A tryptophan sat in a strand at one side of the binding site, among the rings of a proline, a phenylalanine and a tyrosine. It belonged to our target, a Cupin 2 conserved barrel domain-containing protein from Nocardia, and facing it was an antibody Fv. Every structure and binding outcome here was computed, and none was measured.

The target sequence: MNEWPDWITQLPQITPTFPAQGYLLAGDHGQLVFWQFRAETVVPTHQHGPQIGIVVAGHIELRTDTDTTRTLAAGEMFTLADQQPHAATVAANTLVLEVFADADRYRPTETAGRP

The starting Fv: VH: EVQLVESGGGLVQPGGSLRLSCAASGFTISSYPMNWVRQAPGKGLEWVGEIFSSDGSVTTHYAESVKGRFTISRDDSKNSLYLQMNSLKTEDTAVYYCARLPDFDPNTLSYNNDDSPWGQGTTVTVSS VL: DIVMTQTPLSLSVTPGQPASISCKSSQSFSLKTADRLINWVLQKPGQSPQRLIYEASKLDSGVPDRFSGSGSGTDFTLKISRVEAEDVGVYYCMQTVWFPTFGQGTKLEIK

Predicted complex (target, then binder):
């Protein structure tokens, strides 16, 4: 079972509508998001400001605007330019670290239900 | 009521230009990716291109068959979508639809399954 | 581009009988969860296209429950349990995993 350490899972959370959880470490110069994908997930074509990504465990298939599809396994990284269209298929039980230049890429999902 | 209404179709010679319009009502056009889709006589549907807002900027994408010749634009104050068609070819003859297709919102990381309206279409004929 | 291939391209059905339409994607994103990005569109005679099914299996508002969608991976199916005269038209599958593409269409007629 691939999991982040407890101090990461206590960070502010991003909860998408697909079976994944993001843990957000935000600063003045960008954002780090620690992703845990519990099940196979397709992230359809989209774009945003520049990023890099690193597969920490599991694997992904990444498609960009050149029709090139790459399989990336643990330890492999990718780079996406500003506004580069991309889509991904993420295997179940995958950990991905994403780094965004945009310090406002994400905001934490509502923390309703906390004491 | 959500509605899309295209206009501006007509007869044009090869190499000519034409501008299509699509007026939207019942929703804010700038909140969604908007698409042009065409249908040649007796043929199926073919996606032409899209326009959407991303991180405060406007982005367009086009099918390879029209890239460099067609330009999609939007006037948010008129809630309207446009397709500028240049260097028209006989194979561009079609009914042109504007449509809101299912999309993914990268800011909320959610699949958007809202209504998917299509306009009534406007006919473009390219012949000598 | 992701190619969507429909079979059959034409159906002629006696009223009250079932109909089935197949759609296959050419794939690089054709995992089980890609079904959320498969849609079916109906174009009735003389009309513009209208969404019928989204996320492979969910009926759009106002669509009768005699319609159903299913599938996974690269293979998707639209079924009509009992065809009625109002069901005539051309049915298209569509994907939005990448830039949108449509199947060739399946024309449904009543015999």
């Amino acid at each position: 079972m691939n999991e982040w350490p407890d101090w990461i899972t206590q960070l502010p959370q991003i909860t998408p509508t697909f079976p994944a959880q993001g843990y957000l470490l935000a600063g003045d110069h960008g954002q780090l998001v620690f992703w845990q994908f519990r099940a196979e997930t397709v992230v359809p074509t989209h774009q945003h400001g520049p990023q890099i990504g690193i597969v920490v465990a599991g694997h992904i298939e990444l498609r960009t605007d050149t029709d090139t599809t790459r399989t990336l396994a643990a330890g492999e990284m990718f780079t996406l330019a500003d506004q580069q269209p991309h889509a991904a298929t993420v295997a179940a039980n995958t950990l991905v670290l994403e780094v965004f230049a945009d310090a406002d890429r994400y905001r934490p999902t509502e923390t309703a239900g906390r004491p | 009521e959500v509605q899309l209404v295209e206009s501006g179709g007509g007869l044009v010679q090869p190499g000519g230009s034409l501008r299509l319009s699509c007026a939207a009502s019942g929703f804010t056009i700038s909140s969604y990716p908007m698409n042009w889709v065409r249908q040649a006589p007796g043929k199926g549907l073919e996606w032409v291109g899209e326009i959407f807002s991303s991180d405060g900027s406007v982005t367009t994408h086009y099918a390879e068959s029209v890239k460099g010749r067609f330009t999609i634009s939007r006037d948010d104050s008129k809630n309207s979508l446009y397709l500028q068609m240049n260097s028209l070819k006989t194979e561009d003859t079609a009914v042109y639809y504007c449509a809101r297709l299912p999309d993914f919102d990268p800011n909320t990381l959610s699949y958007n399954n809202d209504d998917s309206p299509w306009g009534q279409g406007t006919t473009v004929t390219v012949s000598s | 581009d992701i190619v969507m291939t429909q079979t059959p391209l034409s159906l002629s059905v006696t009223p009250g009988q079932p109909a089935s339409i197949s759609c296959k994607s050419s794939q690089s994103f054709s995992l089980k969860t890609a079904d959320r990005l498969i849609n079916w569109v109906l174009q009735k005679p003389g009309q513009s296209p209208q969404r019928l099914i989204y996320e492979a299996s969910k009926l759009d508002s106002g669509v009768p429950d005699r319609f159903s969608g299913s599938g996974s991976g690269t293979d998707f199916t639209l079924k009509i349990s009992r065809v009625e005269a109002e069901d005539v038209g051309v049915y298209y599958c569509m994907q939005t995993v990448w830039f949108p593409t449509f199947g060739q269409g399946t024309k449904l007629e009543i015999k």

Numbering ran sequentially along each chain. Antibody residues are labelled heavy or light, and all others are the target's. Each mutant was compared with the best design up to that point, the parent sequence.

## Mutant 1: heavy 109

With L to S at heavy position 109, the Fv was expected to be a far weaker binder. The leucine, in CDR-H3, had nestled against P16, F18, W35 and Y106 while its backbone hydrogen-bonded to T17. The mutant could not be placed reliably on the target, probably because serine was too small and polar for those rings.

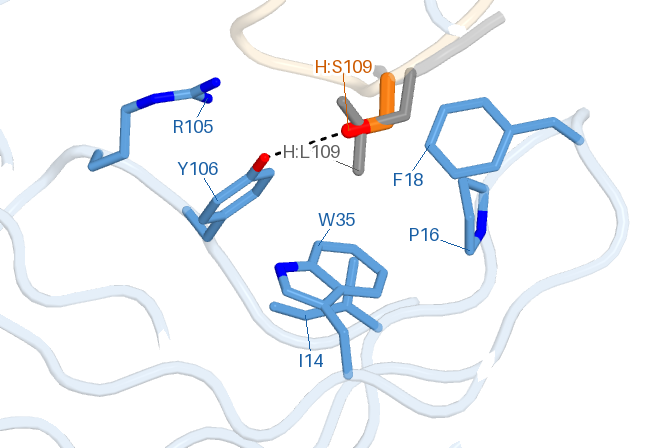
L to S at heavy 109, with the old side chain gray, the new one orange, and target residues including F18, W35 and Y106 blue. Dashes in these pictures mark polar contacts in a single prediction; a bond that most other predictions lack is treated as absent in the text.

## Mutant 2: light 97

V to F at light position 97 was expected to give a stronger binder, and this became the parent sequence. In CDR-L3, valine had offered only a backbone-to-backbone hydrogen bond with T45. Phenylalanine kept that bond and reached V42, P44, A87, A88 and T89, apparently covering surface that valine had left open.

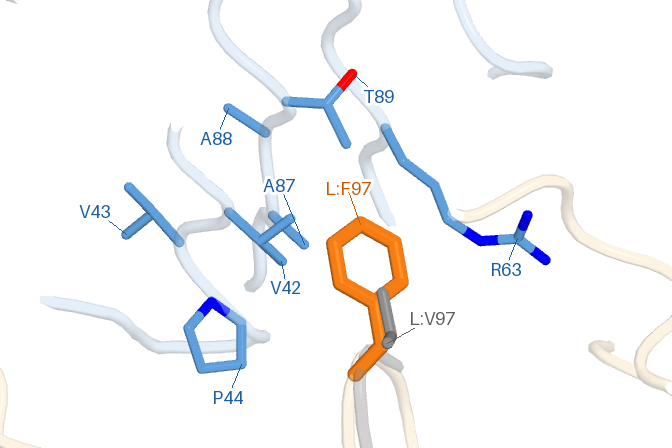
V to F at light 97, beside target V42, P44, A87, A88 and T89.

## Mutant 3: heavy 104, 106 and 109

Together, F to L at heavy position 104, P to A at heavy 106 and L to F at heavy 109 were expected to make a weaker binder. Heavy 104 lost V43, and heavy 106 lost H46. Heavy F109 picked up V43 but gave up its hydrogen bonds to T17, which bonded to heavy S110 and Y111 instead. No single substitution could be blamed.

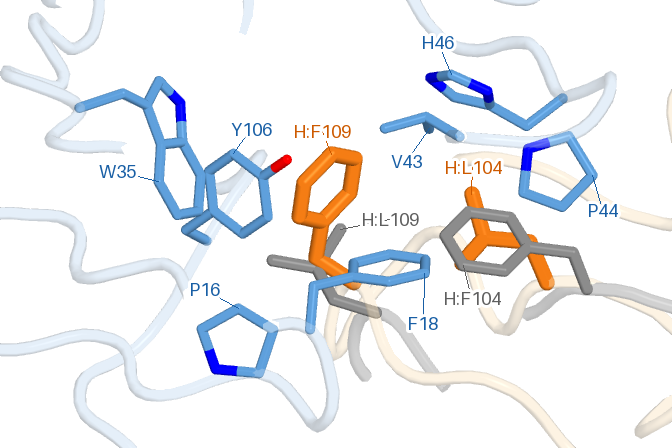
L to F at heavy 109 and F to L at heavy 104, with target F18, W35, V43 and H46.

## Mutant 4: heavy 109

A weaker binder was also expected from L to H at heavy position 109. Histidine touched the same rings as leucine and added a hydrogen bond to Y106, though the backbone-to-backbone bond with T17 disappeared. Placing a polar ring in this greasy patch may have cost more than the new bond returned.

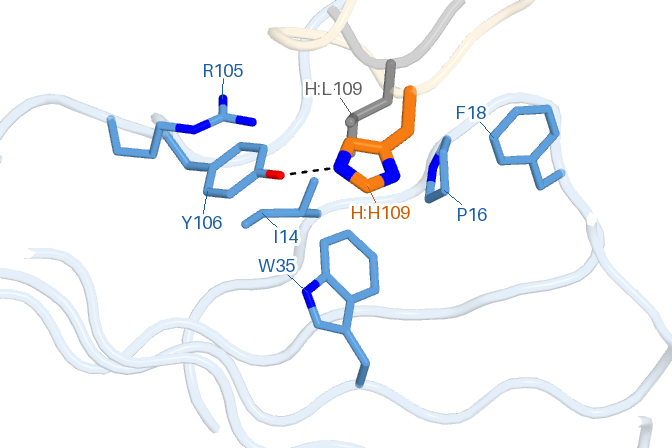
L to H at heavy 109, among target P16, F18, W35 and Y106.

## Mutant 5: light 98

The mutant with W to S at light position 98 was expected to be a much weaker binder. This CDR-L3 tryptophan had spread across T45, R63, T64, D65, P85, H86 and A87. Serine could hardly replace so broad a surface, which likely explains why no dependable complex emerged.

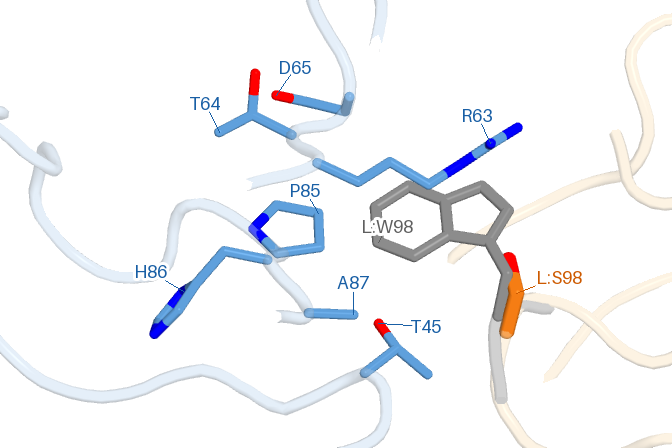
W to S at light 98, overlaid on the parent's pose, with target T45, R63, P85 and H86.

## Mutant 6: heavy 31

S to F at heavy position 31 left expected binding about the same. Neither side chain made lasting contact with the target from this spot in CDR-H1, so the ring seemingly had nothing to rest on. The parent sequence stayed as it was.

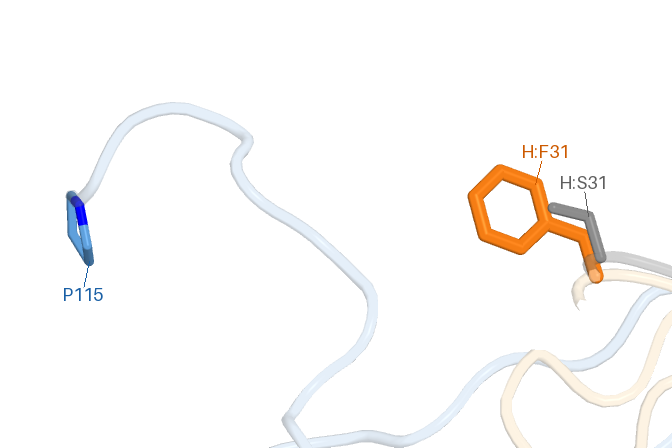
S to F at heavy 31, with target P115.

## Mutant 7: light 98

After W to M at light position 98, the Fv was expected to be a far weaker binder. Its position on the target became uncertain, just as with serine. Methionine is hydrophobic, so greasiness alone seemed insufficient: the surface around R63 and P85 probably needed tryptophan's wide, flat ring system.

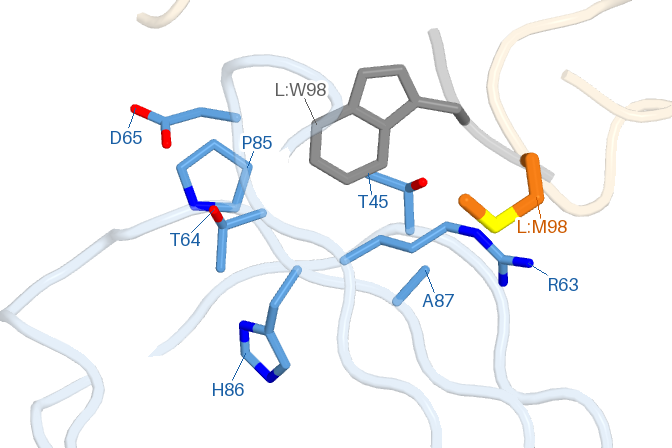
W to M at light 98, beside target R63, D65, P85 and H86.

## Mutant 8: heavy 57

A stronger binder was expected from S to K at heavy position 57, and the lysine joined the parent sequence. Where serine in CDR-H2 had only grazed Q83, lysine formed a salt bridge with D82. Heavy S54 and D55 gained hydrogen bonds to Q83, while heavy T59 lost its bond to Q47. Heavy D55 also came close to D82, a meeting of negative charges that the lysine may have eased.

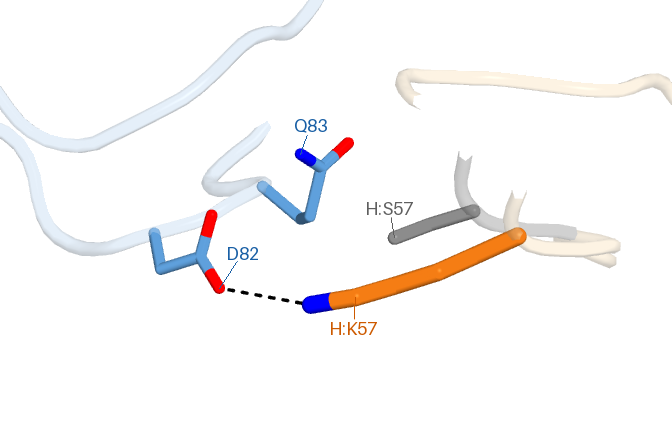
S to K at heavy 57, with target D82 and Q83.

## Mutant 9: heavy 31 and 33, light 97

Carrying S to K at heavy position 31, P to K at heavy 33 and F to Y at light 97, this mutant was expected to bind about as well as its parent, and was not kept. Heavy K31 had no stable partner, and heavy K33 merely brushed T45. The tyrosine preserved phenylalanine's contacts and added a hydrogen bond to the A88 backbone, with no net benefit in this combination.

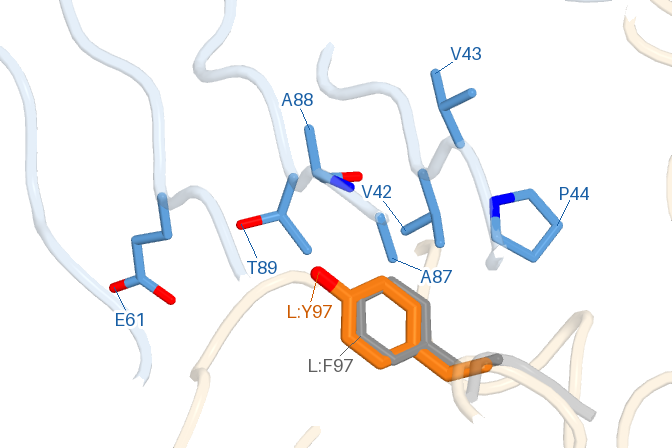
F to Y at light 97, beside target V42, P44 and A88.

## Mutant 10: light 97

F to L at light position 97 was expected to yield a weaker binder. Leucine held on to V42, P44 and the T45 backbone but fell short of A87, A88 and T89. Valine had missed that strand too, suggesting that the ring's advantage lay in its reach.

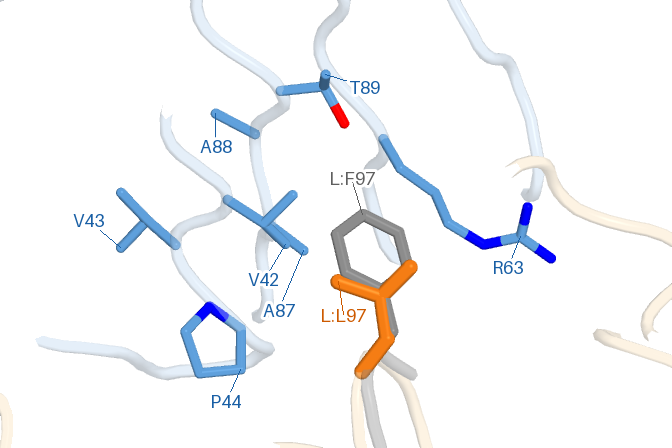
F to L at light 97, with target V42, P44, A87, A88 and T89.

## Mutant 11: heavy 59 and 105, light 37

Combining T to N at heavy position 59, D to E at heavy 105 and L to Y at light 37 gave what was expected to be a weaker binder. Heavy N59 hydrogen-bonded to Q47, and light Y37 to the V42 backbone. In CDR-H3, however, heavy L109 lost its backbone-to-backbone bond with T17, heavy S110 its packing against T17, and heavy Y111 its contact with F18. Those losses may have outweighed the new bonds.

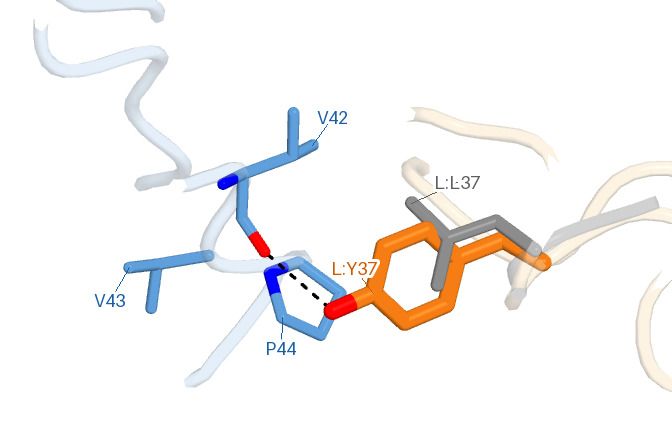
L to Y at light 37, beside target V42, V43 and P44.

## Mutant 12: heavy 31 and 105, light 31

With S to W at heavy position 31, D to E at heavy 105 and L to W at light 31, the expectation was again a weaker binder. Both heavy positions lost faint contacts with R114. Yet in CDR-L1, light W31 added T41 to its neighbours and light R36 bonded to the T17 backbone. The contacts did not readily explain the decline.

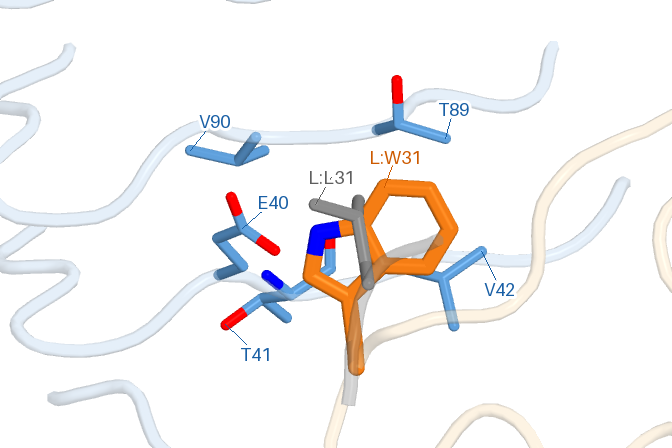
L to W at light 31, with target E40, T41, V42 and T89.

## Mutant 13: heavy 103, light 30 and 98

D to E at heavy position 103, S to H at light 30 and W to V at light 98 were jointly expected to produce a much weaker binder. In the parent, heavy D103 had formed a salt bridge with R114 and light S30 had skimmed E40. The mutant had no trustworthy binding geometry. Losing the tryptophan was the likeliest cause, given mutants 5 and 7, though the other substitutions may have contributed.

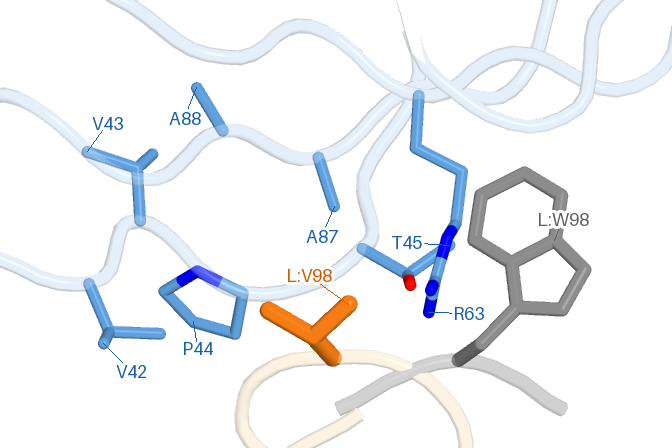
W to V at light 98, with target P44, T45, R63 and A87.

## Mutant 14: heavy 33, 52 and 110

The mutant with P to K at heavy position 33, F to L at heavy 52 and S to K at heavy 110 was expected to be a stronger binder, and became the parent sequence. Heavy L52 still leaned on Q47, while heavy K33 and K110 only grazed T45 and T17, respectively. Heavy S54 and T59 gained hydrogen bonds to Q47, and light F97 lost T89. Perhaps CDR-H2 settled better around Q47, but the credit belonged to the set.

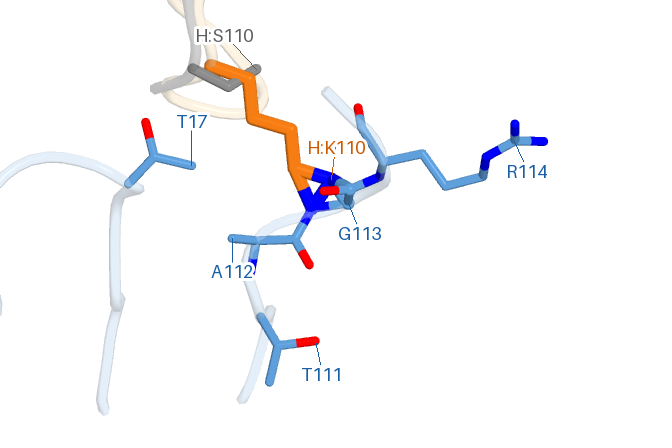
S to K at heavy 110, with target T17, T111, A112 and R114.

## Mutant 15: heavy 106

P to Y at heavy position 106 was expected to make the Fv a weaker binder. Tyrosine kept H46 and lay against H48 and R105, but the backbone hydrogen bond to R105 vanished. That bond, or proline's stiffening of CDR-H3, may have mattered more than the added surface.

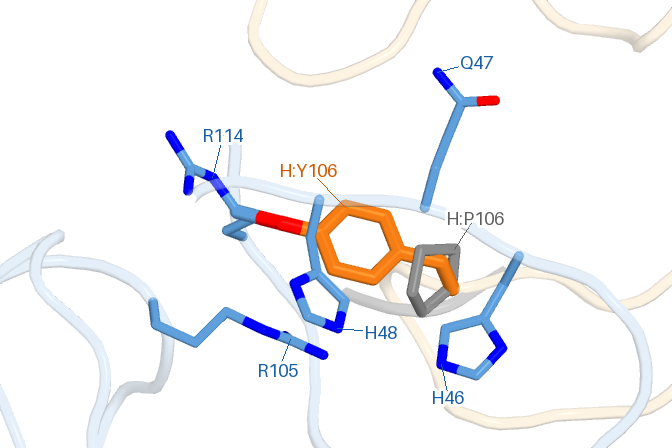
P to Y at heavy 106, beside target H46, H48 and R105.

## What the target wanted

The best design overall was mutant 14, expected to be a far stronger binder than the start. It carried V to F at light position 97 and, in the heavy chain, P to K at 33, F to L at 52, S to K at 57 and S to K at 110.

Its sequence: VH: EVQLVESGGGLVQPGGSLRLSCAASGFTISSYKMNWVRQAPGKGLEWVGEILSSDGKVTTHYAESVKGRFTISRDDSKNSLYLQMNSLKTEDTAVYYCARLPDFDPNTLKYNNDDSPWGQGTTVTVSS VL: DIVMTQTPLSLSVTPGQPASISCKSSQSFSLKTADRLINWVLQKPGQSPQRLIYEASKLDSGVPDRFSGSGSGTDFTLKISRVEAEDVGVYYCMQTFWFPTFGQGTKLEIK

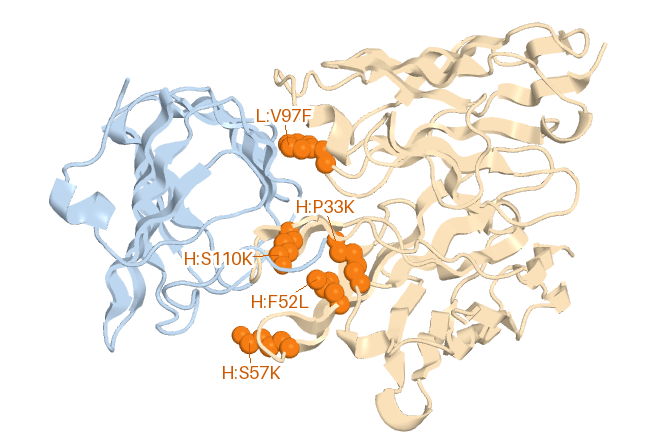
The whole final complex, with the target pale blue, the binder pale orange and side chains that differ from the start as orange spheres.

The predictions favored two hydrophobic anchors: tryptophan at light 98, across the surface around R63 and P85, and leucine at heavy 109, among the rings around W35. They also favored an aromatic at light 97 long enough to reach A87 and A88, a lysine at heavy 57 facing D82, and proline at heavy 106. Heavy F104 and Y111 covered F18 and P44, while polar CDR-H2 residues bonded to Q47 and Q83. Heavy K33, L52 and K110 were supported only as a group.

The predictions argued most strongly against replacing light W98 or putting serine at heavy 109, and also against histidine at heavy 109, a shorter side chain at light 97 or tyrosine at heavy 106. Extra bulk and new hydrogen bonds did not reliably make up for disturbing an existing fit.